# Mutating a nanobody against a DUF2489 protein

The target is a DUF2489 domain-containing protein from Myxococcales. Its site combines helices and loops, with hydrophobic side chains lying among charged ones.

Target sequence: MAEVPPTIRMQLCIEDVLRNRVPLFDGVERLLGISEQVPELARDRDLRKLAELLAQVEHLPIGAARAHWQREALHRVDRELMELERRHQDAVFYACRRLQDALGRLLA

Starting nanobody: QVQLQESGGGLVQAGGSLRLSCAASEHLDRVRLLGWFRQAPGKEREFVAAIRWSNGRTYYADSVKGRFTISRDNAKRTQYLQMSSLKPEDTAVYYCAALKFRADYADLEDYAYWGQGTQVTVSS

Predicted starting complex, target first:
């Protein structure tokens, strides 16, 4: 898996986010993790924006952290998570589309 | 359960051309990428080229851009690597690979399926 270039892995992750194949912030977290392997994007403004948006949901269980929560506790907090996803979806999609263009230039 | 079989390798002179084929044993459900990797003796396996299954977009390593072309024939469940302007440094075992979706968030690794490899040797 590490053999596929991180730039390609980022494009696949962005597609997952834009096509709603993964929960919004699970996708953002994965994307930011892969981006650490792409030094050409170290100062990218869209990645910084995504990191800022992810930080706003860090108090809620996303991704693998959900496995540590009781089902009833998850039920109570998932309404807040859904609202934050709804609130931020447009900003995440905008940043992702701009990142898609930047990655296309790096891969050209 | 998916099996990939490479063919088309062999010996060729520098400047020559060769076409590799990779056939799948069954439909490639949920495939994200089909690609080629290569490994020369004593080196790590490296990325060569890939094609995104959903839209046909292609990707190439810098070392092969302009010389290699990846393509697919969905009806035959086959992908191809057309290699031109071959150099001795292209000598390697070439592996076909398929990368599939993973739906389990507890383990976020993508799954890769690999062929057995085909030898390409470019003589000077």
């Amino acid at each position: 898996m590490a053999e596929v270039p991180p730039t390609i892995r980022m494009q696949l992750c962005i597609e997952d986010v834009l096509r709603n194949r993964v929960p919004l912030f699970d996708g953002v977290e994965r994307l930011l993790g892969i981006s650490e392997q792409v030094p050409e994007l170290a100062r990218d403004r869209d990645l910084r924006k995504l990191a800022e948006l992810l930080a706003q949901v860090e108090h809620l269980p996303i991704g693998a952290a959900r496995a540590h929560w009781q089902r009833e506790a998850l039920h109570r907090v998932d309404r807040e998570l859904m609202e934050l996803e709804r609130r931020h979806q447009d900003a995440v999609f905008y940043a992702c589309r701009r990142l898609q263009d930047a990655l296309g230039r790096l891969l050209a | 359960q998916v099996q990939l079989q490479e063919s088309g390798g062999g010996l060729v002179q520098a400047g020559g051309s060769l076409r590799l084929s990779c056939a799948a044993s069954e439909h490639l459900d949920r495939v994200r990428l089909l690609g080629w990797f290569r490994q020369a003796p004593g080196k790590e396996r490296e990325f060569v080229a890939a094609i995104r299954w959903s839209n046909g977009r292609t990707y190439y390593a810098d070392s092969v851009k302009g010389r290699f072309t990846i393509s697919r024939d969905n009806a035959k469940r086959t992908q191809y690597l057309q290699m031109s302007s071959l150099k001795p440094e292209d000598t390697a075992v070439y592996y076909c690979a398929a990368l599939k979706f993973r739906a389990d968030y507890a383990d976020l690794e993508d799954y890769a399926y690999w062929g057995q490899g085909t030898q390409v040797t470019v003589s000077s």

All structures and changes in binding here are predicted, not measured. Numbering runs sequentially along each chain, without an antibody scheme. Each round mutates the incumbent, the best binder so far, whose three binding loops are CDR1, CDR2 and CDR3.

## Round 1: arginine 32 to tyrosine

Problem: Arg32 in CDR1 forms a salt bridge with target Asp16, rests against target Leu12 and hydrogen-bonds to its backbone. Consider tyrosine here. Does it raise, lower or preserve binding?

Solution: It lowers predicted binding sharply, and no reliable pose emerges. Losing the charge facing target Asp16 is a plausible cause.

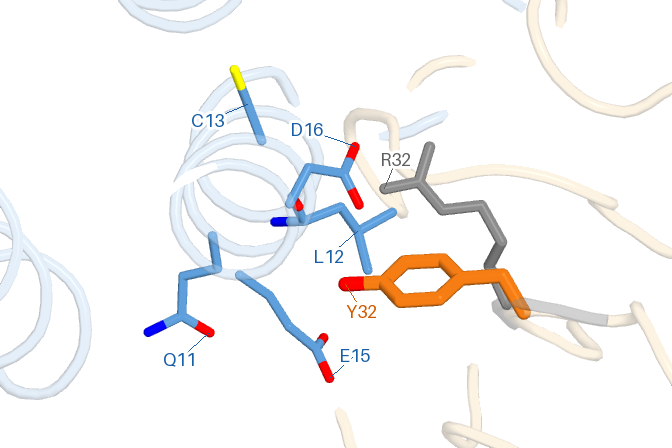
Arginine 32 to tyrosine, overlaid on the earlier pose, with the old side chain gray, the new orange, and target residues including Leu12 and Asp16 blue. The close-ups each come from a single predicted structure, whose polar contacts are dashed; the discussion ignores those that don't recur across predictions.

## Round 2: arginine 32 to methionine, arginine 57 to glutamine, phenylalanine 101 to isoleucine, tyrosine 111 to tryptophan

Problem: Arg32 pairs with target Asp16, and Arg57 in CDR2 grazes target Gln11, Gly104 and Leu107. In CDR3, Phe101 lies against target Arg21, while Tyr111 has no steady partner. What's the likely effect?

Solution: Likely a large loss, with no dependable pose. Neutralizing position 32 is again a suspect, though any of the four could contribute.

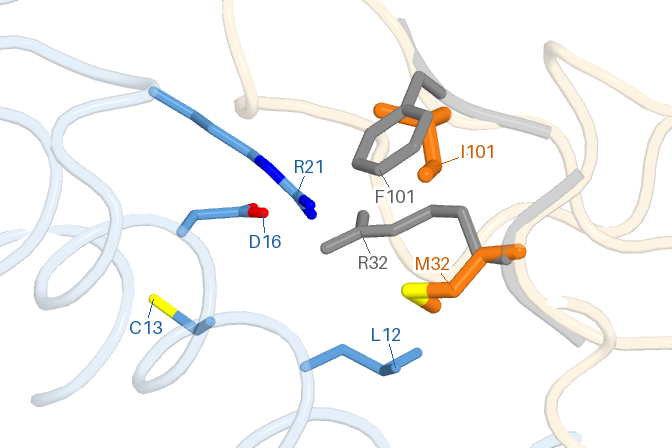
Arginine 32 to methionine and phenylalanine 101 to isoleucine, overlaid on the earlier pose near target Asp16 and Arg21.

## Round 3: arginine 52 to tryptophan, serine 54 to arginine

Problem: In CDR2, Arg52 forms a salt bridge with target Glu15 and hydrogen-bonds to target Gln11. Ser54 hydrogen-bonds to the same glutamate. What happens to binding in this variant?

Solution: It likely goes far down, and the pose is uncertain. Two bulkier residues may not fit around target Glu15, even with a positive charge still nearby.

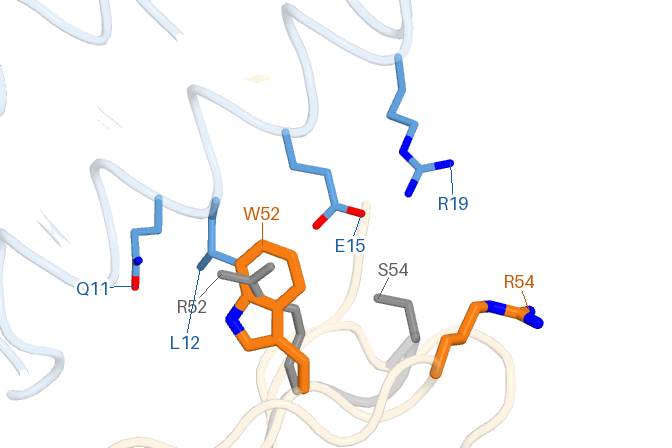
Arginine 52 to tryptophan and serine 54 to arginine, near target Gln11, Glu15 and Arg19.

## Round 4: arginine 52 to serine, leucine 99 to methionine

Problem: Arg52 pairs with target Glu15, and Leu99 in CDR3 touches target Met1. What do these mutations do to binding?

Solution: They severely impair predicted binding, leaving no trustworthy pose. Short, neutral serine probably cannot replace the salt bridge, but its effect is not isolated.

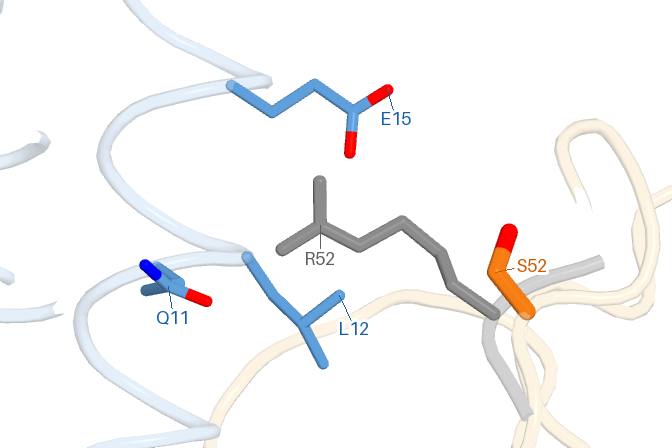
Arginine 52 to serine, overlaid on the earlier pose near target Gln11 and Glu15.

## Round 5: leucine 108 to phenylalanine, aspartate 110 to serine

Problem: In CDR3, Leu108 brushes target Arg30, and Asp110 makes no lasting contact. Good idea or bad idea for binding?

Solution: Bad idea; predicted binding drops steeply, and the binder cannot be placed reliably. Such sparse contacts don't explain the loss.

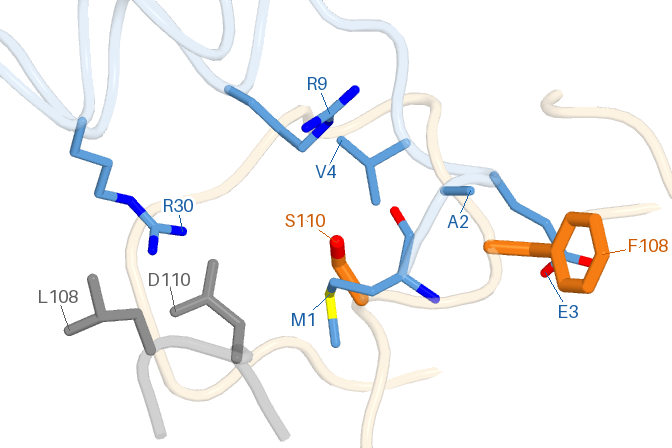
Leucine 108 to phenylalanine and aspartate 110 to serine, overlaid on the earlier pose with target Met1, Glu3 and Arg30.

## Round 6: arginine 52 to lysine, phenylalanine 101 to alanine

Problem: Arg52 engages target Gln11 and Glu15, while Phe101 leans on target Arg21. Is binding better after these mutations, or not?

Solution: Better, yes, as modelled, and this becomes the incumbent. Lys52 keeps the salt bridge but loses the hydrogen bond to target Gln11, and Ala101 only skims target Arg21. Retaining the charge probably makes lysine acceptable, but neither mutation can be credited alone.

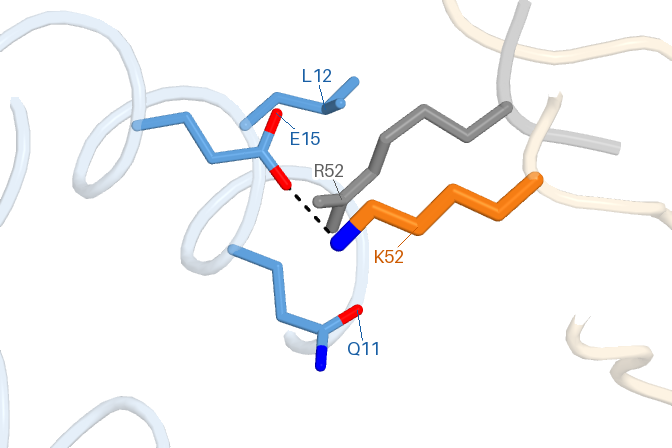
Arginine 52 to lysine, near target Gln11, Leu12 and Glu15.

## Round 7: tyrosine 105 to phenylalanine, alanine 112 to glycine

Problem: In CDR3, Tyr105 covers target Val22 and Pro23 and hydrogen-bonds to target Asp26. Ala112 touches target Met1. Does trimming both raise, lower or preserve binding?

Solution: It lowers predicted binding. Phe105 merely grazes target Asp26, and Gly112 has no steady contact. The missing hydroxyl, the missing methyl or both may be responsible.

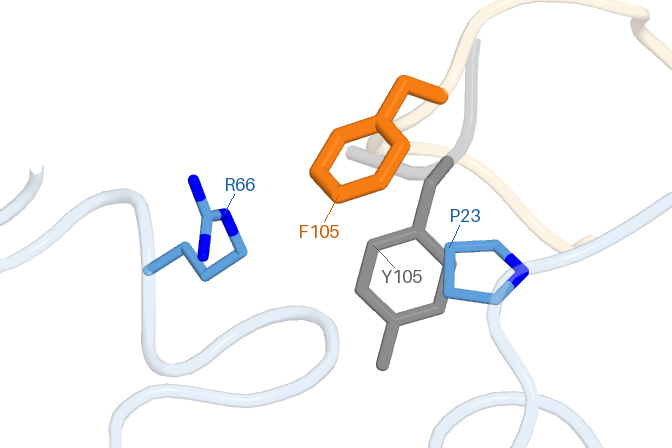
Tyrosine 105 to phenylalanine near target Pro23 and Arg66, with the old binder overlaid on the new pose.

## Round 8: leucine 33 to serine, arginine 102 to tyrosine

Problem: Leu33 in CDR1 sits against target Val4 and Ile8. The backbone of Arg102 in CDR3 hydrogen-bonds to target Arg21. What's the likely effect?

Solution: Likely a large loss, without a credible pose. Small, polar serine may suit that hydrophobic patch poorly, though Tyr102 could also hurt.

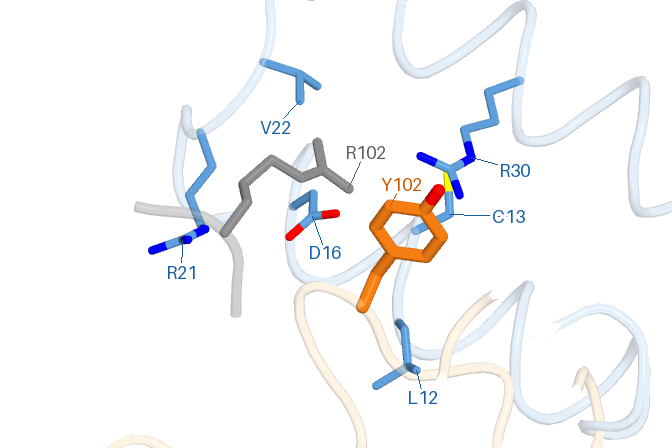
Arginine 102 to tyrosine, overlaid on the earlier pose near target Asp16 and Arg21.

## Round 9: tyrosine 59 to tryptophan, alanine 101 to serine, tyrosine 105 to proline, alanine 112 to phenylalanine

Problem: Tyr59 in CDR2 contacts target Ile8 and Leu107 and hydrogen-bonds to target Gln11. Ala101 skims target Arg21, Tyr105 covers target Val22 and Pro23, and Ala112 meets target Met1. What happens to binding?

Solution: It likely falls a long way, and no pose is convincing. Replacing both tyrosines may disrupt two patches at once, and proline may distort CDR3.

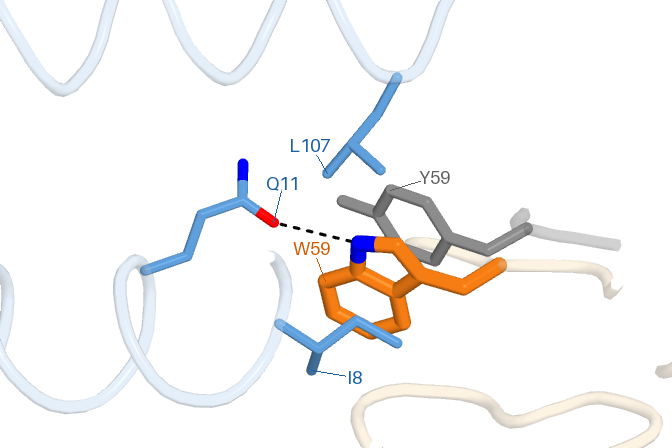
Tyrosine 59 to tryptophan, near target Ile8, Gln11 and Leu107.

## Round 10: lysine 52 to arginine, arginine 57 to aspartate, leucine 99 to alanine, tyrosine 105 to methionine

Problem: Lys52 pairs with target Glu15, and Arg57 hydrogen-bonds to the backbone of target Gly104. Leu99 meets target Met1, and Tyr105 meets target Val22, Pro23 and Asp26. What do these mutations do?

Solution: They greatly impair predicted binding, and the pose is unresolved. The starting design accommodates Arg52, so suspicion falls on the other three.

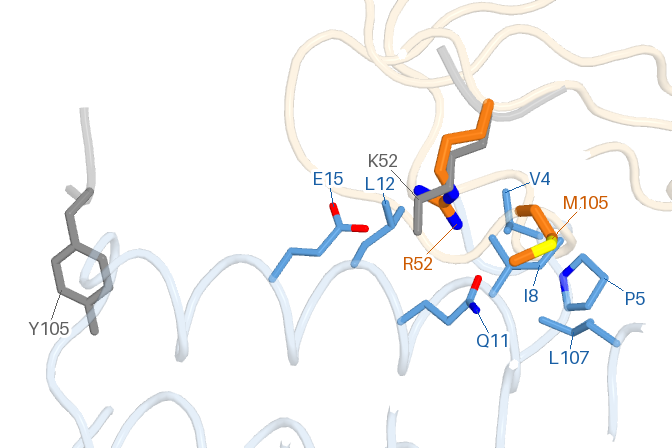
Tyrosine 105 to methionine and lysine 52 to arginine, overlaid on the earlier pose with target Ile8, Gln11 and Glu15.

## Round 11: arginine 102 to isoleucine

Problem: Arg102 hydrogen-bonds through its backbone to target Arg21. Isoleucine here: good idea or bad idea?

Solution: Bad idea; predicted binding drops. Ile102 has no stable contact. Framework residues Phe37 and Arg45 now touch target Ala2, but Arg45 loses its salt bridge to target Glu3, suggesting that the whole binder shifts.

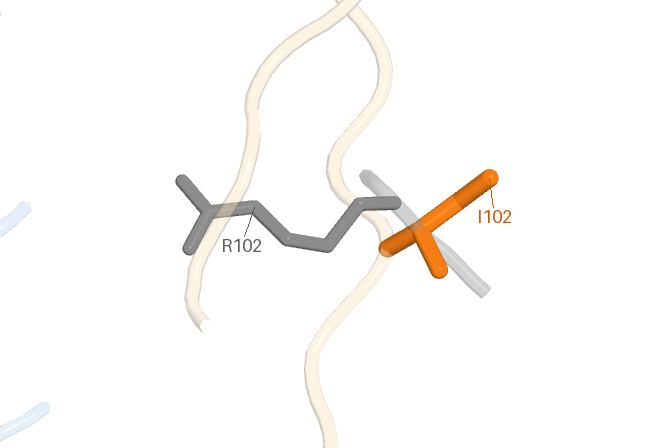
Arginine 102 to isoleucine, with the old binder overlaid on the new pose and no target residue close enough to draw.

## Round 12: arginine 32 to lysine, arginine 102 to serine

Problem: Arg32 holds target Leu12 and, in this incumbent, forms salt bridges with target Glu15 and Asp16. Arg102's backbone bonds to target Arg21. Is binding better afterward, or not?

Solution: Not. It's predicted to be far worse, with no reliable pose. Lysine keeps its charge and serine can still offer a backbone bond, so the contacts give no clear explanation.

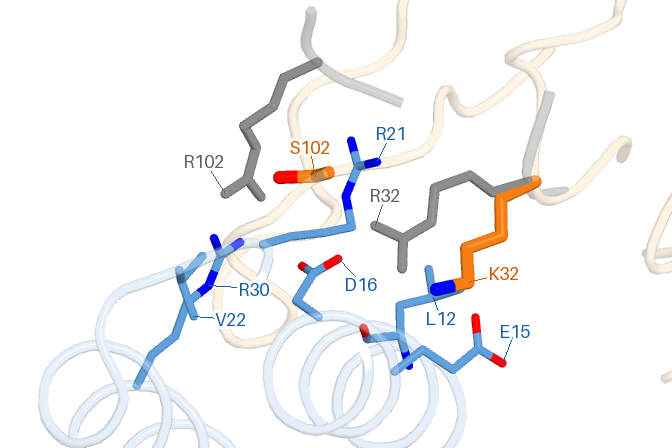
Arginine 32 to lysine and arginine 102 to serine, overlaid on the earlier pose near target Glu15, Asp16 and Arg21.

## Round 13: alanine 106 to tyrosine

Problem: Ala106 in CDR3 has no steady contact with the target. Consider tyrosine here. Does it raise, lower or preserve binding?

Solution: It raises predicted binding and is carried forward. Tyr106 lies against target Pro23 and Arg66. Tyr105 also gains contact with target Arg21, and framework Trp114 with target Glu3. The ring probably reaches surface that alanine cannot, and both proline and arginine stack well against aromatics.

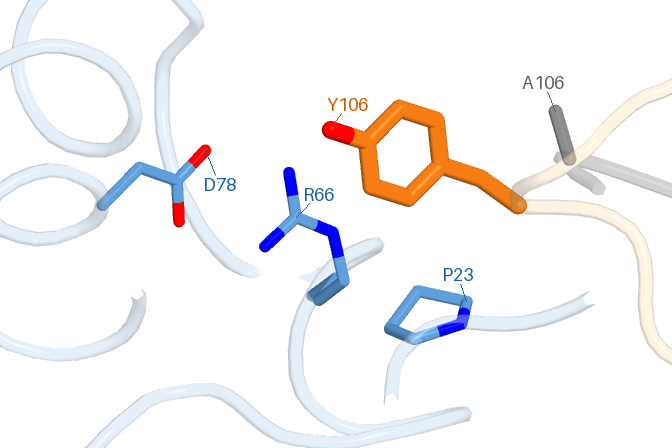
Alanine 106 to tyrosine near target Pro23, Arg66 and Asp78, with the old binder overlaid on the new pose.

## Round 14: arginine 32 to lysine, lysine 100 to valine

Problem: Arg32 engages target Leu12 and Asp16, close to the like charge of target Arg21. Lys100 in CDR3 has no steady partner. What's the likely effect?

Solution: Likely no real change, so the incumbent stays. Lys32 keeps the packing and salt bridge but loses the backbone hydrogen bond. Ser54 gains a bond to target Glu15, while Arg102 loses a salt bridge to target Asp16 and Trp114 leaves target Glu3. Gains and losses may cancel.

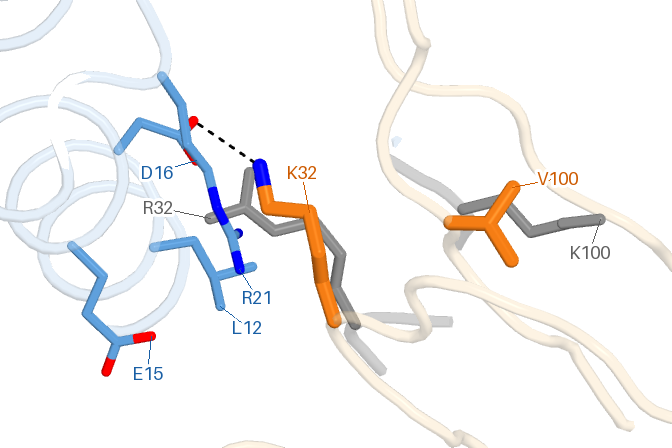
Arginine 32 to lysine and lysine 100 to valine, with target Leu12, Asp16 and Arg21.

## Round 15: arginine 32 to lysine, lysine 100 to valine, arginine 102 to serine, glutamate 109 to valine

Problem: Arg32 and Arg102 both pair with target Asp16, and touch target Leu12 and Val22 respectively. Lys100 lacks a partner, and Glu109 in CDR3 pairs with target Arg30. What happens to binding?

Solution: It likely goes up, and all four mutations enter the incumbent. Lys32 retains its salt bridge, Ser102's backbone bonds to target Arg21, and neither valine makes steady contact. Leu33 gains target Leu12, while Lys52 and Ser54 add contacts to target Glu15. Only Ser102 and Val109 distinguish this variant from round 14's, so one or both may help the loops settle despite two lost salt bridges.

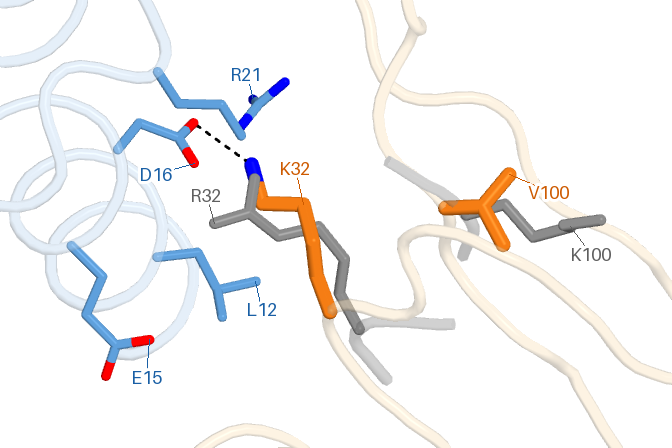
Arginine 32 to lysine and lysine 100 to valine, with target Leu12, Glu15 and Asp16.

## Round 16: lysine 32 to tyrosine, leucine 33 to phenylalanine, arginine 57 to threonine, tyrosine 105 to isoleucine

Problem: Lys32 pairs with target Asp16, and Leu33 nestles among target Val4, Ile8 and Leu12. Arg57 bonds to target Gly104, and Tyr105 spans target Arg21 through Pro23. What do these mutations do?

Solution: They badly impair predicted binding, with no dependable pose. Tyrosine at 32 is damaging alone in round 1, so it may suffice here.

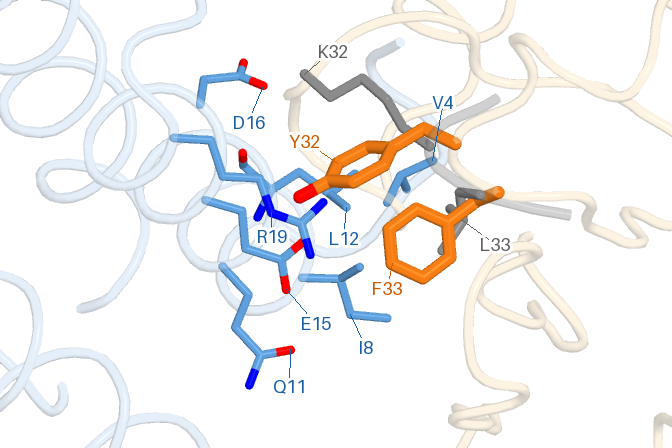
Lysine 32 to tyrosine and leucine 33 to phenylalanine, overlaid on the earlier pose near target Ile8, Leu12 and Asp16.

## Round 17: lysine 32 to arginine, lysine 52 to methionine, alanine 101 to phenylalanine, tyrosine 105 to phenylalanine

Problem: Lys32 and Lys52 pair with target Asp16 and Glu15 respectively. Ala101 and Tyr105 rest on the target loop around Arg21. Good idea or bad idea?

Solution: Bad idea; predicted binding plunges. Arg32 keeps its salt bridge and both phenylalanines contact the loop, but Met52 touches target Glu15 without pairing its charge. Binder Tyr59 and Ser102 also lose hydrogen bonds. Packing apparently cannot replace these polar contacts, though no mutation is isolated.

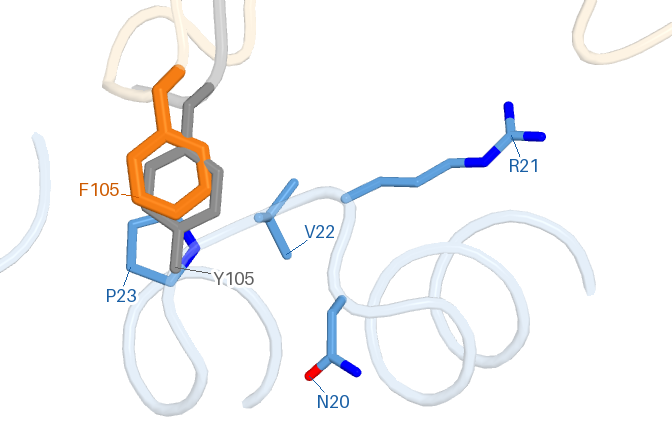
Tyrosine 105 to phenylalanine, near target Arg21, Val22 and Pro23.

## Round 18: lysine 52 to arginine, arginine 57 to asparagine, leucine 108 to glycine, alanine 112 to methionine

Problem: Lys52 engages target Gln11, Leu12 and Glu15, and Arg57 bonds to target Gly104. Leu108 contacts target Val22, Asp26 and Arg30, while Ala112 brushes target Met1. Is binding better afterward, or not?

Solution: Not better; predicted binding is about unchanged, and the incumbent stays. Arg52 keeps the salt bridge, Asn57 loses contact, and Gly108 and Met112 only graze the target. The charge at 52 seems to matter more than the contacts given up.

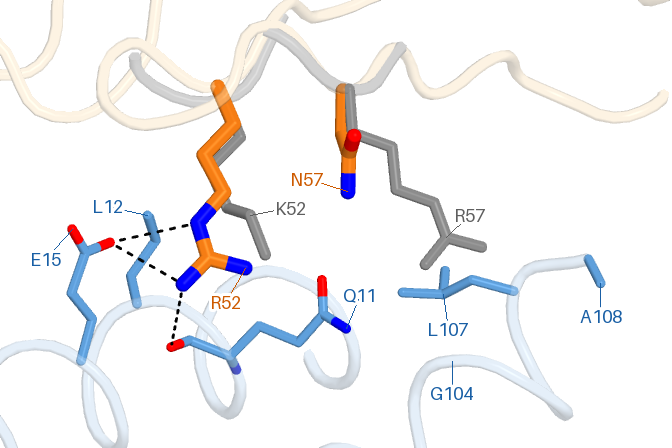
Lysine 52 to arginine and arginine 57 to asparagine, near target Gln11, Glu15 and Gly104.

## The overall best design

The best design comes from round 15 and is predicted to bind far better than the start. It carries Lys52 and Ala101 from round 6, Tyr106 from round 13, and Lys32, Val100, Ser102 and Val109 from round 15.

Final sequence: QVQLQESGGGLVQAGGSLRLSCAASEHLDRVKLLGWFRQAPGKEREFVAAIKWSNGRTYYADSVKGRFTISRDNAKRTQYLQMSSLKPEDTAVYYCAALVASADYYDLVDYAYWGQGTQVTVSS

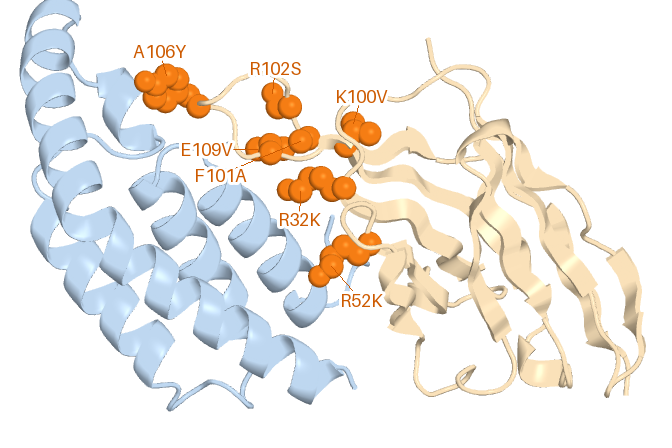
The final complex, with the target pale blue, the binder pale orange, and side chains that differ from the start as orange spheres.

## What does this target want from a binder?

The predictions favor lysine or arginine at binder positions 32 and 52, facing target Asp16 and Glu15. They also favor tyrosines at 105 and 106 over the target loop from Arg21 to Pro23, with Tyr106 the only gain traced to a single mutation. Leu33 and Tyr59 cover the hydrophobic surface around target Ile8 and appear worth keeping, though neither is tested alone. Framework Phe37, Arg45 and Phe47 hold the target's N-terminus.

The predictions disfavor neutral residues at 32 or 52, isoleucine at 102, and combinations that replace Leu33, Tyr59 or Tyr105. They also caution against judging mutations out of context: Lys32 with Ser102 fares very poorly in one background, yet belongs to the best design.